Stepwise swaps in a minibinder against a DUF4189 protein

The target is a DUF4189 domain-containing protein from Gammaproteobacteria.

Target sequence: MTLPRSIIFLSFFFAGASLAQTACPNGVAPGSPQCGPDSGTSRGDIPAPPPRPTGEWIKTWGAIAHSSSTGEAGSTVGKLSENEARDKATRQCAAGGATDCQVKLVYRNQCAALVASQGKSFFQASASKQKSIELATKVCEESNSGACSTVYSECSEPIFRKY

Starting binder: MKEIYNVEYKGKKVEVVADWEDEDEVELTAYYVNDKGELVSLPEVLFYPKYYKSIEEAIEEYLEQQSERYGNFEELDKQ

A model of the two together, with the target as the first chain:
């Protein structure tokens, strides 16, 4: 019998599934012809263009504004233009009376994070919340001492518009 | 410049399109065919390749992110 079928099989299957690189830069014969004549390049046996889906994804913008004098921040996501995102974030930052709000980060179809330590703030955009936080935290830790903590993290996700 | 990657993610065959603005920015989007034979598109997400070991690593994170956002793609299948 094999075995204790359970857990061990699961592990092996996932470990073996590095086939994610079937175009195979490395799993097999990286950059090599067969497995990867198309590895990362558009060429010859290119698949047909995408079919017509039932709708489209509309890009959205987010922004973070910050007041250095008060420590207040304002943020927004899901705006249809950069200017709307900037304006909304600035107004939110100033809602408590801050007069020195400045947009520190603008991003689209991405996530962002604000990480702060004593008296300093760090802003980073990336494809995920986790990555944004990691990048901002790294900069925060490299800049000085003091505990770094996440103040804000959100994503500005595209909007689906059905045809 | 667009590049196409055909990958398998959690048993789904997914076509990922990488649209490079320059060497510093790439927009990833993807397509798959659901159980009803319909073409489903995934939302575009902007990536900075310098934070990844390879474009394949970025694609894996993109698909994981989309899977997490849309309940293993189930919410997209219902559109």
């Amino acid at each position: 019998m094999t075995l204790p079928r359970s857990i061990i099989f699961l592990s092996f299957f996932f470990a073996g599934a590095s086939l994610a690189q079937t175009a195979c830069p490395n799993g097999v014969a990286p950059g090599s012809p067969q497995c990867g004549p198309d590895s990362g390049t558009s060429r010859g046996d290119i698949p047909a263009p995408p079919p017509r889906p039932t709708g489209e994804w509309i890009k959205t913008w987010g922004a973070i504004a910050h007041s250095s004098s008060t420590g207040e921040a304002g943020s927004t996501v899901g705006k249809l233009s950069e200017n709307e995102a900037r304006d909304k974030a600035t107004r939110q930052c100033a809602a408590g009376g801050a007069t020195d709000c400045q947009v520190k980060l603008v991003y689209r179809n991405q996530c962002a994070a604000l990480v702060a330590s004593q008296g300093k703030s760090f802003f980073q955009a990336s494809a995920s919340k986790q990555k944004s936080i990691e990048l901002a935290t790294k900069v925060c830790e490299e800049s000085n001492s003091g505990a770094c903590s996440t103040v804000y993290s959100e994503c500005s996700e595209p909007i689906f518009r059905k045809y | 410049m667009k590049e196409i990657y055909n990958v398998e993610y959690k048993g789904k065959k997914v076509e990922v399109v990488a649209d490079w603005e320059d060497e510093d920015e790439v927009e990833l989007t993807a397509y798959y065919v659901n159980d009803k034979g319909e073409l489903v598109s995934l939302p575009e997400v902007l990536f900075y390749p310098k934070y990844y070991k390879s474009i394949e690593e970025a694609i894996e994170e993109y698909l994981e992110q989309q899977s997490e956002r849309y309940g293993n793609f189930e919410e997209l299948d219902k559109q």

All structures and changes in binding described here are predictions, not measurements.

Step 1 makes the swap I4V in the binder's first strand, where Ile4 has no steady contact with the target. Predicted binding is essentially unchanged. Val4 makes no steady contact either, though the pose shifts and binder Glu38 and Leu39 reach target Thr54. Trimming a methyl group here seems to matter little, and the starting design remains the incumbent.

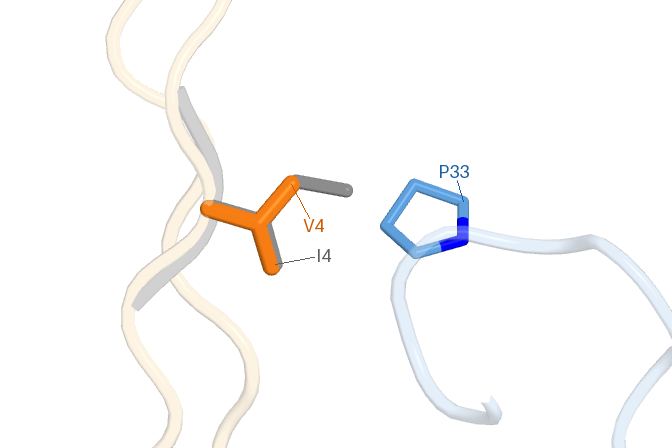
I4V near target Pro33, with the old binder overlaid on the new pose, the old side chain in gray, the new one in orange and target residues in blue. In every panel, a dashed line is a polar contact in that particular model; only those that persist from model to model count as bonds in the text.

Step 2 is F47H, in the fifth strand, where Phe47 rests against target Ala127. The variant is predicted to bind better and becomes the incumbent. His47 keeps that contact, while in a shifted pose binder Gln65 meets target Ser128 and binder Glu44 stops lying against target Lys59. A smaller, more polar ring may suit this serine-flanked patch.

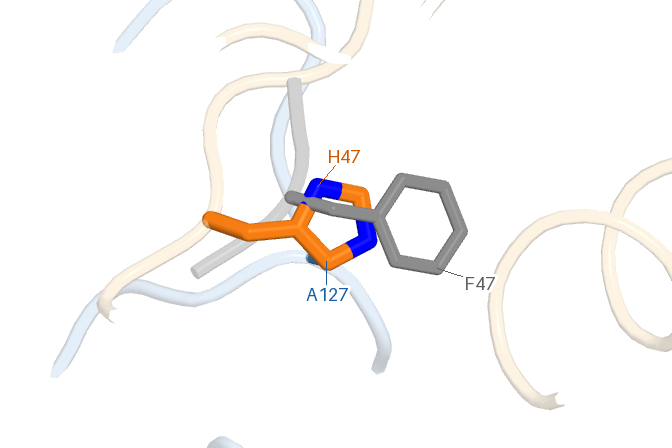
F47H beside target Ala127.

Step 3 combines Y52D/R69F. Tyr52, in a loop, lies against target Lys131, and Arg69, in the first helix, forms a salt bridge with target Glu157. The result is a large predicted loss, and the model cannot place the binder reliably. Giving up either the ring or the charge pair could be responsible.

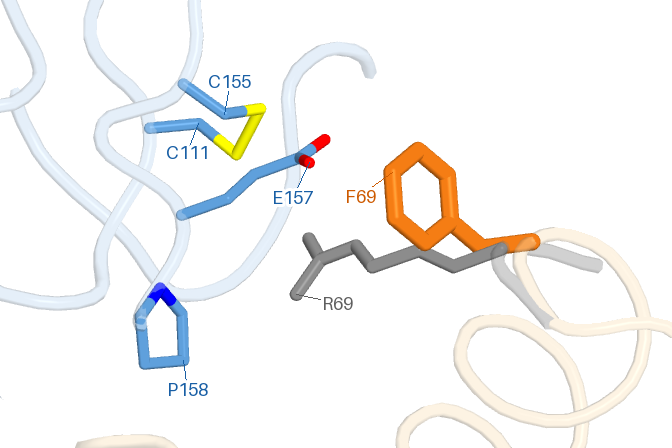
R69F overlaid on the earlier pose, with target Cys111, Cys155, Glu157 and Pro158.

Step 4 tries Y48H. Loop residue Tyr48 hydrogen-bonds to target Gln110 and covers both it and Ser126. This design comes out behind in the prediction. His48 retains the hydrogen bond but loses the packing, and new contacts from binder Glu27 and Tyr51 in the shifted pose do not compensate. The larger ring's surface probably matters along with its polar tip.

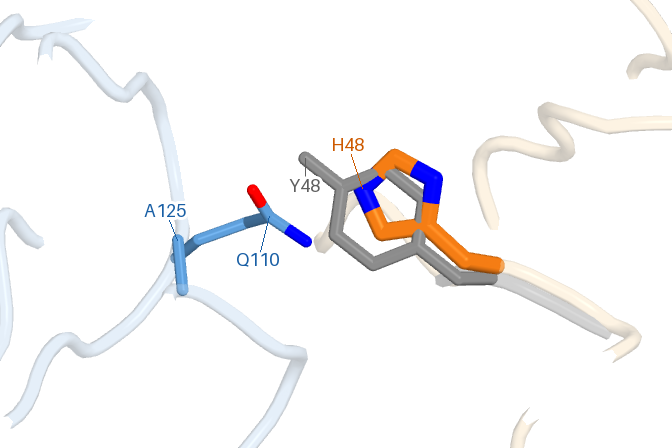
Y48H with target Gln110 and Ala125, the old binder overlaid on the new pose.

Step 5 pairs V33D/R69Y. Val33, in the third strand, only grazes target Pro51, while Arg69 pairs with target Glu157. By the model, the variant is much less likely to bind. Asp33 has no steady contact, and Tyr69 merely brushes target Cys111, Cys155 and Glu157. The missing salt bridge may contribute, but so may aspartate's poor fit to a strand.

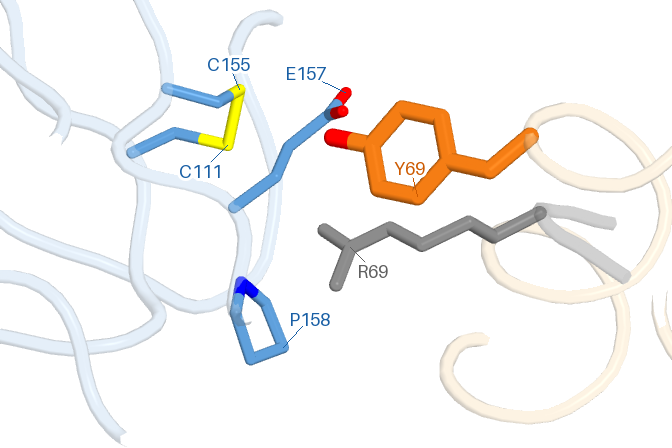
R69Y with target Cys111, Cys155, Glu157 and Pro158.

Step 6 is S41Q/Y51F. Ser41, in the fourth strand, hydrogen-bonds to target Trp57 through both backbone and side chain. Loop residue Tyr51 touches target Leu135 and bonds through its backbone to target Lys131. The pair is predicted to bind far more weakly, with no dependable pose. Each swap removes a hydroxyl, and this step cannot separate their effects.

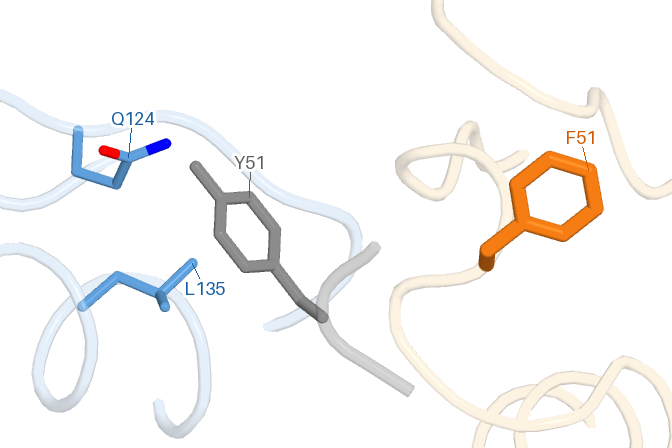
Y51F overlaid on the earlier pose, with target Gln124 and Leu135.

Step 7 introduces L46S/R69V. Leu46, in the fifth strand, lies against target Gln110 and makes a backbone hydrogen bond to it, and Arg69 still holds target Glu157. Predicted binding falls sharply, and the binder's placement becomes uncertain. Serine offers little packing surface and valine no charge, so either could be the cause.

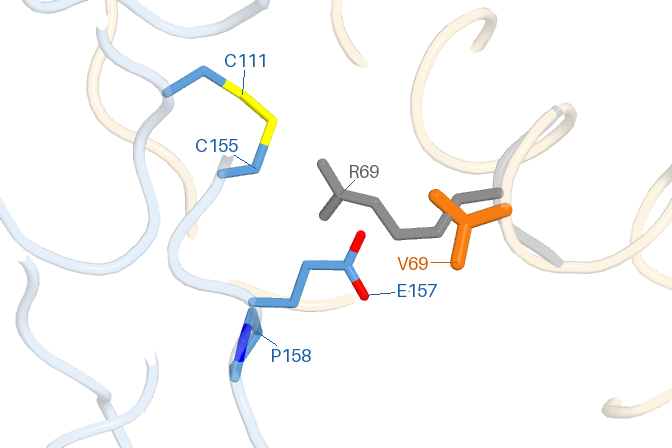
R69V overlaid on the earlier pose, with target Cys111, Cys155, Glu157 and Pro158.

Step 8 makes E15K/S41P. Glu15, in the second strand, has no steady target contact, and Ser41 bonds to target Trp57. The prediction shows a gain, and both swaps enter the incumbent. Pro41 keeps the backbone bond and sets its ring against target Trp57 and Phe160, while binder Leu39 pairs backbone to backbone with target Thr54. Lys15 has no steady contact here. Proline often stacks well on aromatic rings, a plausible reason, though the charge reversal may also help.

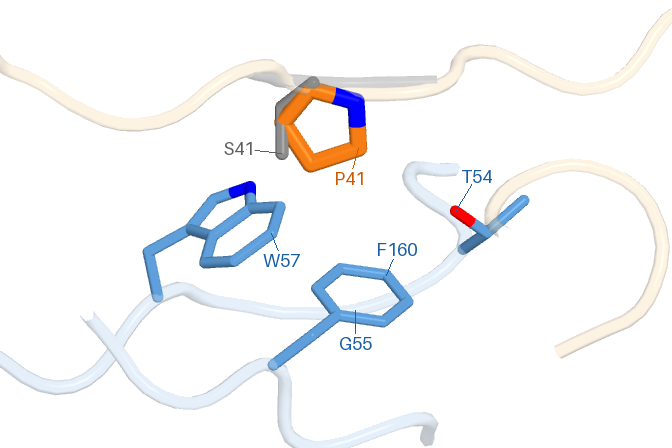
S41P with target Thr54, Gly55, Trp57 and Phe160, the old binder overlaid on the new pose.

Step 9 is Y31W, at a third-strand position with no steady target contact. It is predicted to bind much worse. Trp31 finds no steady partner, the pose moves, and binder Tyr48 loses its hydrogen bond to target Gln110. The bulkier ring may disturb the binder's sheet or its seating, but local contacts offer no explanation.

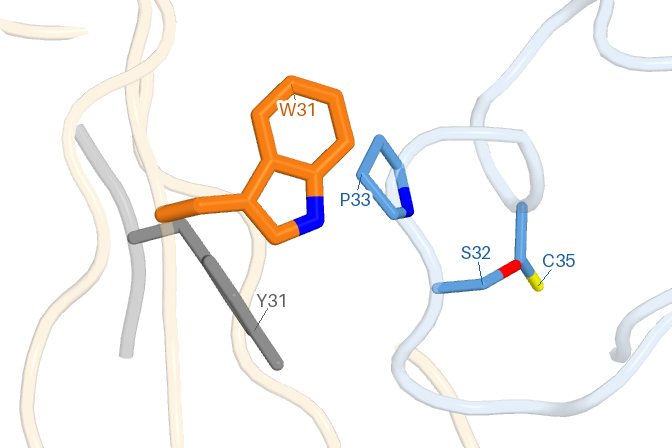
Y31W near target Ser32, Pro33 and Cys35.

Step 10 tries P41V, replacing the ring that sits against target Trp57 and Phe160. The variant comes out far behind in the prediction. Val41 preserves the backbone bond to Trp57 but loses the packing against both aromatics, and the Tyr48 bond to target Gln110 disappears as the pose shifts. Proline's shape and rigidity seem to count for more than hydrophobicity alone.

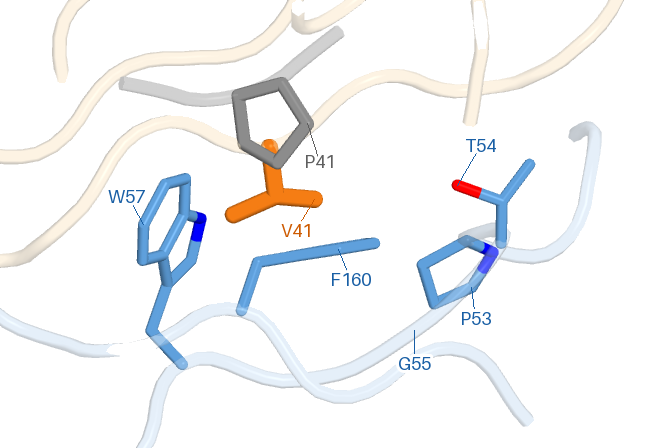
P41V with target Pro53, Thr54, Gly55, Trp57 and Phe160.

Step 11 makes Y51F by itself, at the loop residue touching target Lys131 and Leu135. A large predicted loss follows, leaving no trustworthy pose. Only a hydroxyl has been removed, so this swap could account for step 6 as well. That hydroxyl bonds to target Gln124 in some models, including the starting one, which may explain its importance.

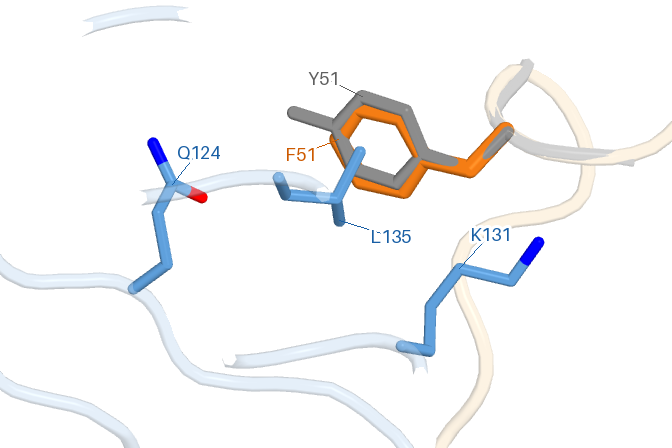
Y51F overlaid on the earlier pose, with target Gln124, Lys131 and Leu135.

Step 12 is E44R. Loop residue Glu44 forms a salt bridge with target Lys59 and a backbone hydrogen bond to target Asn109. The model finds this design far less likely to bind and settles on no clear arrangement. Arginine would face a lysine, probably turning attraction into repulsion.

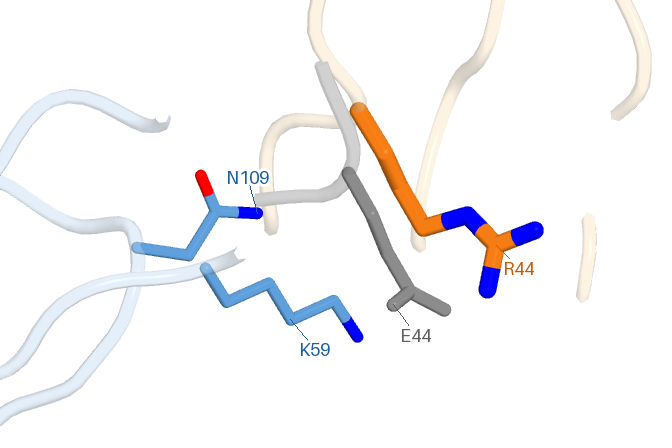
E44R with target Lys59 and Asn109.

Step 13 combines E3I/I4V in the first strand, where neither residue steadily touches the target. The design is predicted to bind far worse, and its position on the target is unresolved. I4V was neutral in the starting design, so suspicion falls on E3I or the combination. Interface contacts do not explain the result.

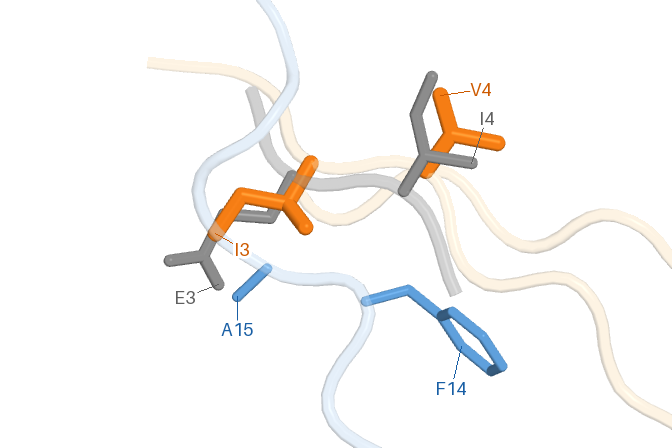
E3I/I4V overlaid on the earlier pose, with target Phe14 and Ala15.

Step 14 tries L46H, changing the leucine that lies against target Gln110. The predicted loss is large, and no reliable pose emerges. A flat, polar ring may fit poorly where the binder's backbone runs so close to the target.

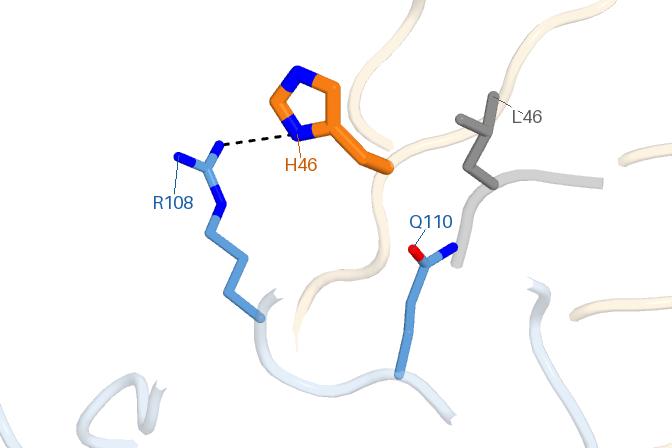
L46H with target Arg108 and Gln110.

Step 15 pairs P43Q/L46T. Loop residue Pro43 touches target Trp57 and Pro158, and Leu46 meets target Gln110. This variant is predicted to bind more tightly and takes over as the incumbent. Gln43 keeps the proline's partners. Thr46 still touches Gln110, pairs backbones with target Asn109 and hydrogen-bonds to the backbone of target Arg108. In the shifted pose, binder Glu25 and Glu27 form salt bridges with target Arg108 and Lys59, respectively, while binder Arg69 packs less with target Glu157. Threonine's branched shape favors strands and offers more packing than serine, with less bulk than histidine. That may explain the gain, but neither swap is tested alone.

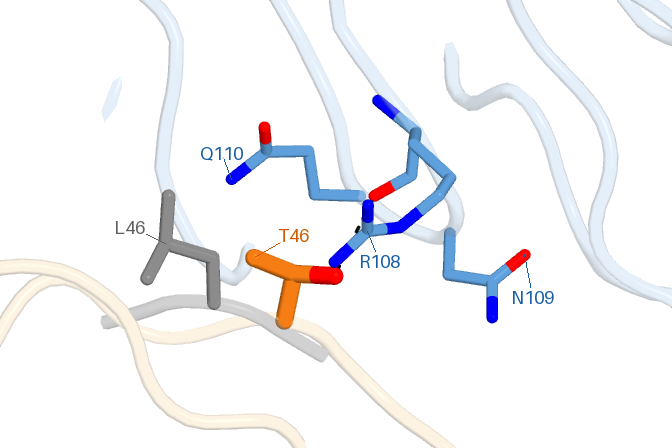
L46T with target Arg108, Asn109 and Gln110.

Step 16 is E27Q/E38Y. Glu27, in the third strand, forms salt bridges with target Lys59 and Arg108 and bonds to target Asn109. Glu38, in the fourth, touches target Thr54. The variant is predicted to bind more weakly. Tyr38 keeps its contact and Gln27 keeps the hydrogen bond, but the salt bridges go, although binder Glu21 now reaches target Arg108. The lost charge at 27 is the likelier cause, without being isolated.

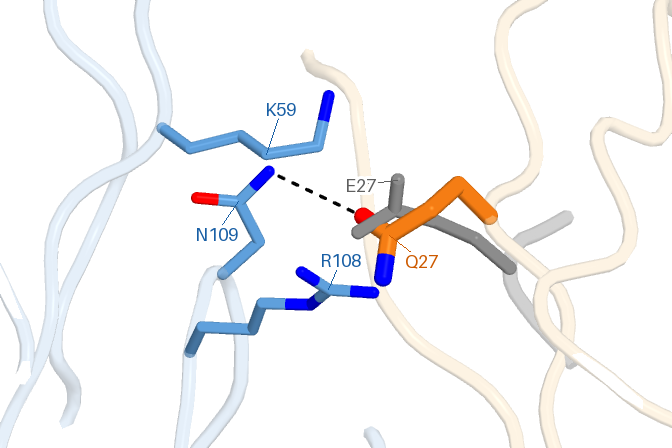
E27Q with target Lys59, Arg108 and Asn109.

Step 17 makes Y5L, at a first-strand residue with no steady target contact. It comes out behind in the prediction. Leu5 also lacks a partner, yet the pose shifts and binder Tyr31, Glu44 and Glu61 lose contacts with target Pro33, Pro158 and Lys131, respectively. The effect seems indirect, perhaps arising in the binder's own fold.

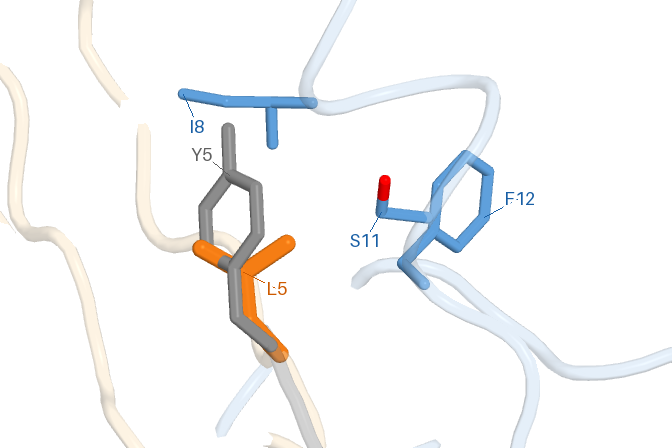
Y5L near target Ile8, Ser11 and Phe12, the old binder overlaid on the new pose.

The best design overall comes from step 15 and carries E15K/S41P/P43Q/L46T/F47H. It is predicted to bind far better than the start, with a confidently modelled interface.

Final binder: MKEIYNVEYKGKKVKVVADWEDEDEVELTAYYVNDKGELVPLQEVTHYPKYYKSIEEAIEEYLEQQSERYGNFEELDKQ

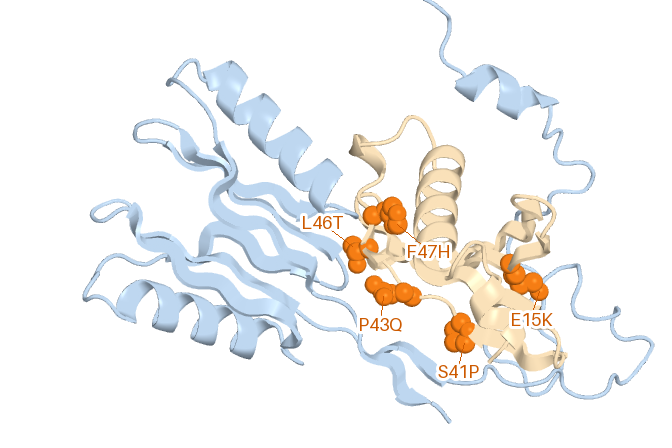
The final complex, with the target in pale blue, the binder in pale orange and the changed side chains as orange spheres.

Against this target, the predictions favor an interface centered on binder positions 39 to 52, with backbone pairing to target Thr54 and Asn109. Proline at 41 suits target Trp57 and Phe160. Threonine at 46, in the company of Gln43, suits the stretch from target Arg108 to Gln110, and histidine is preferred to phenylalanine at 47. Positions 48 and 51 favor tyrosine, apparently for the broad ring against target Gln110 and for the hydroxyl near target Gln124. Target Lys59 and Arg108 call for acidic partners, most clearly at binder 44 and probably at 27.

The predictions disfavor arginine at 44, valine at 41, histidine at 46 or 48 and phenylalanine at 51. Every design replacing Arg69 loses heavily in the model, but each carries another swap and the final interface lacks its salt bridge, so its role stays uncertain. Residues without steady contacts also deserve care, since Y5L and Y31W each bring a predicted loss.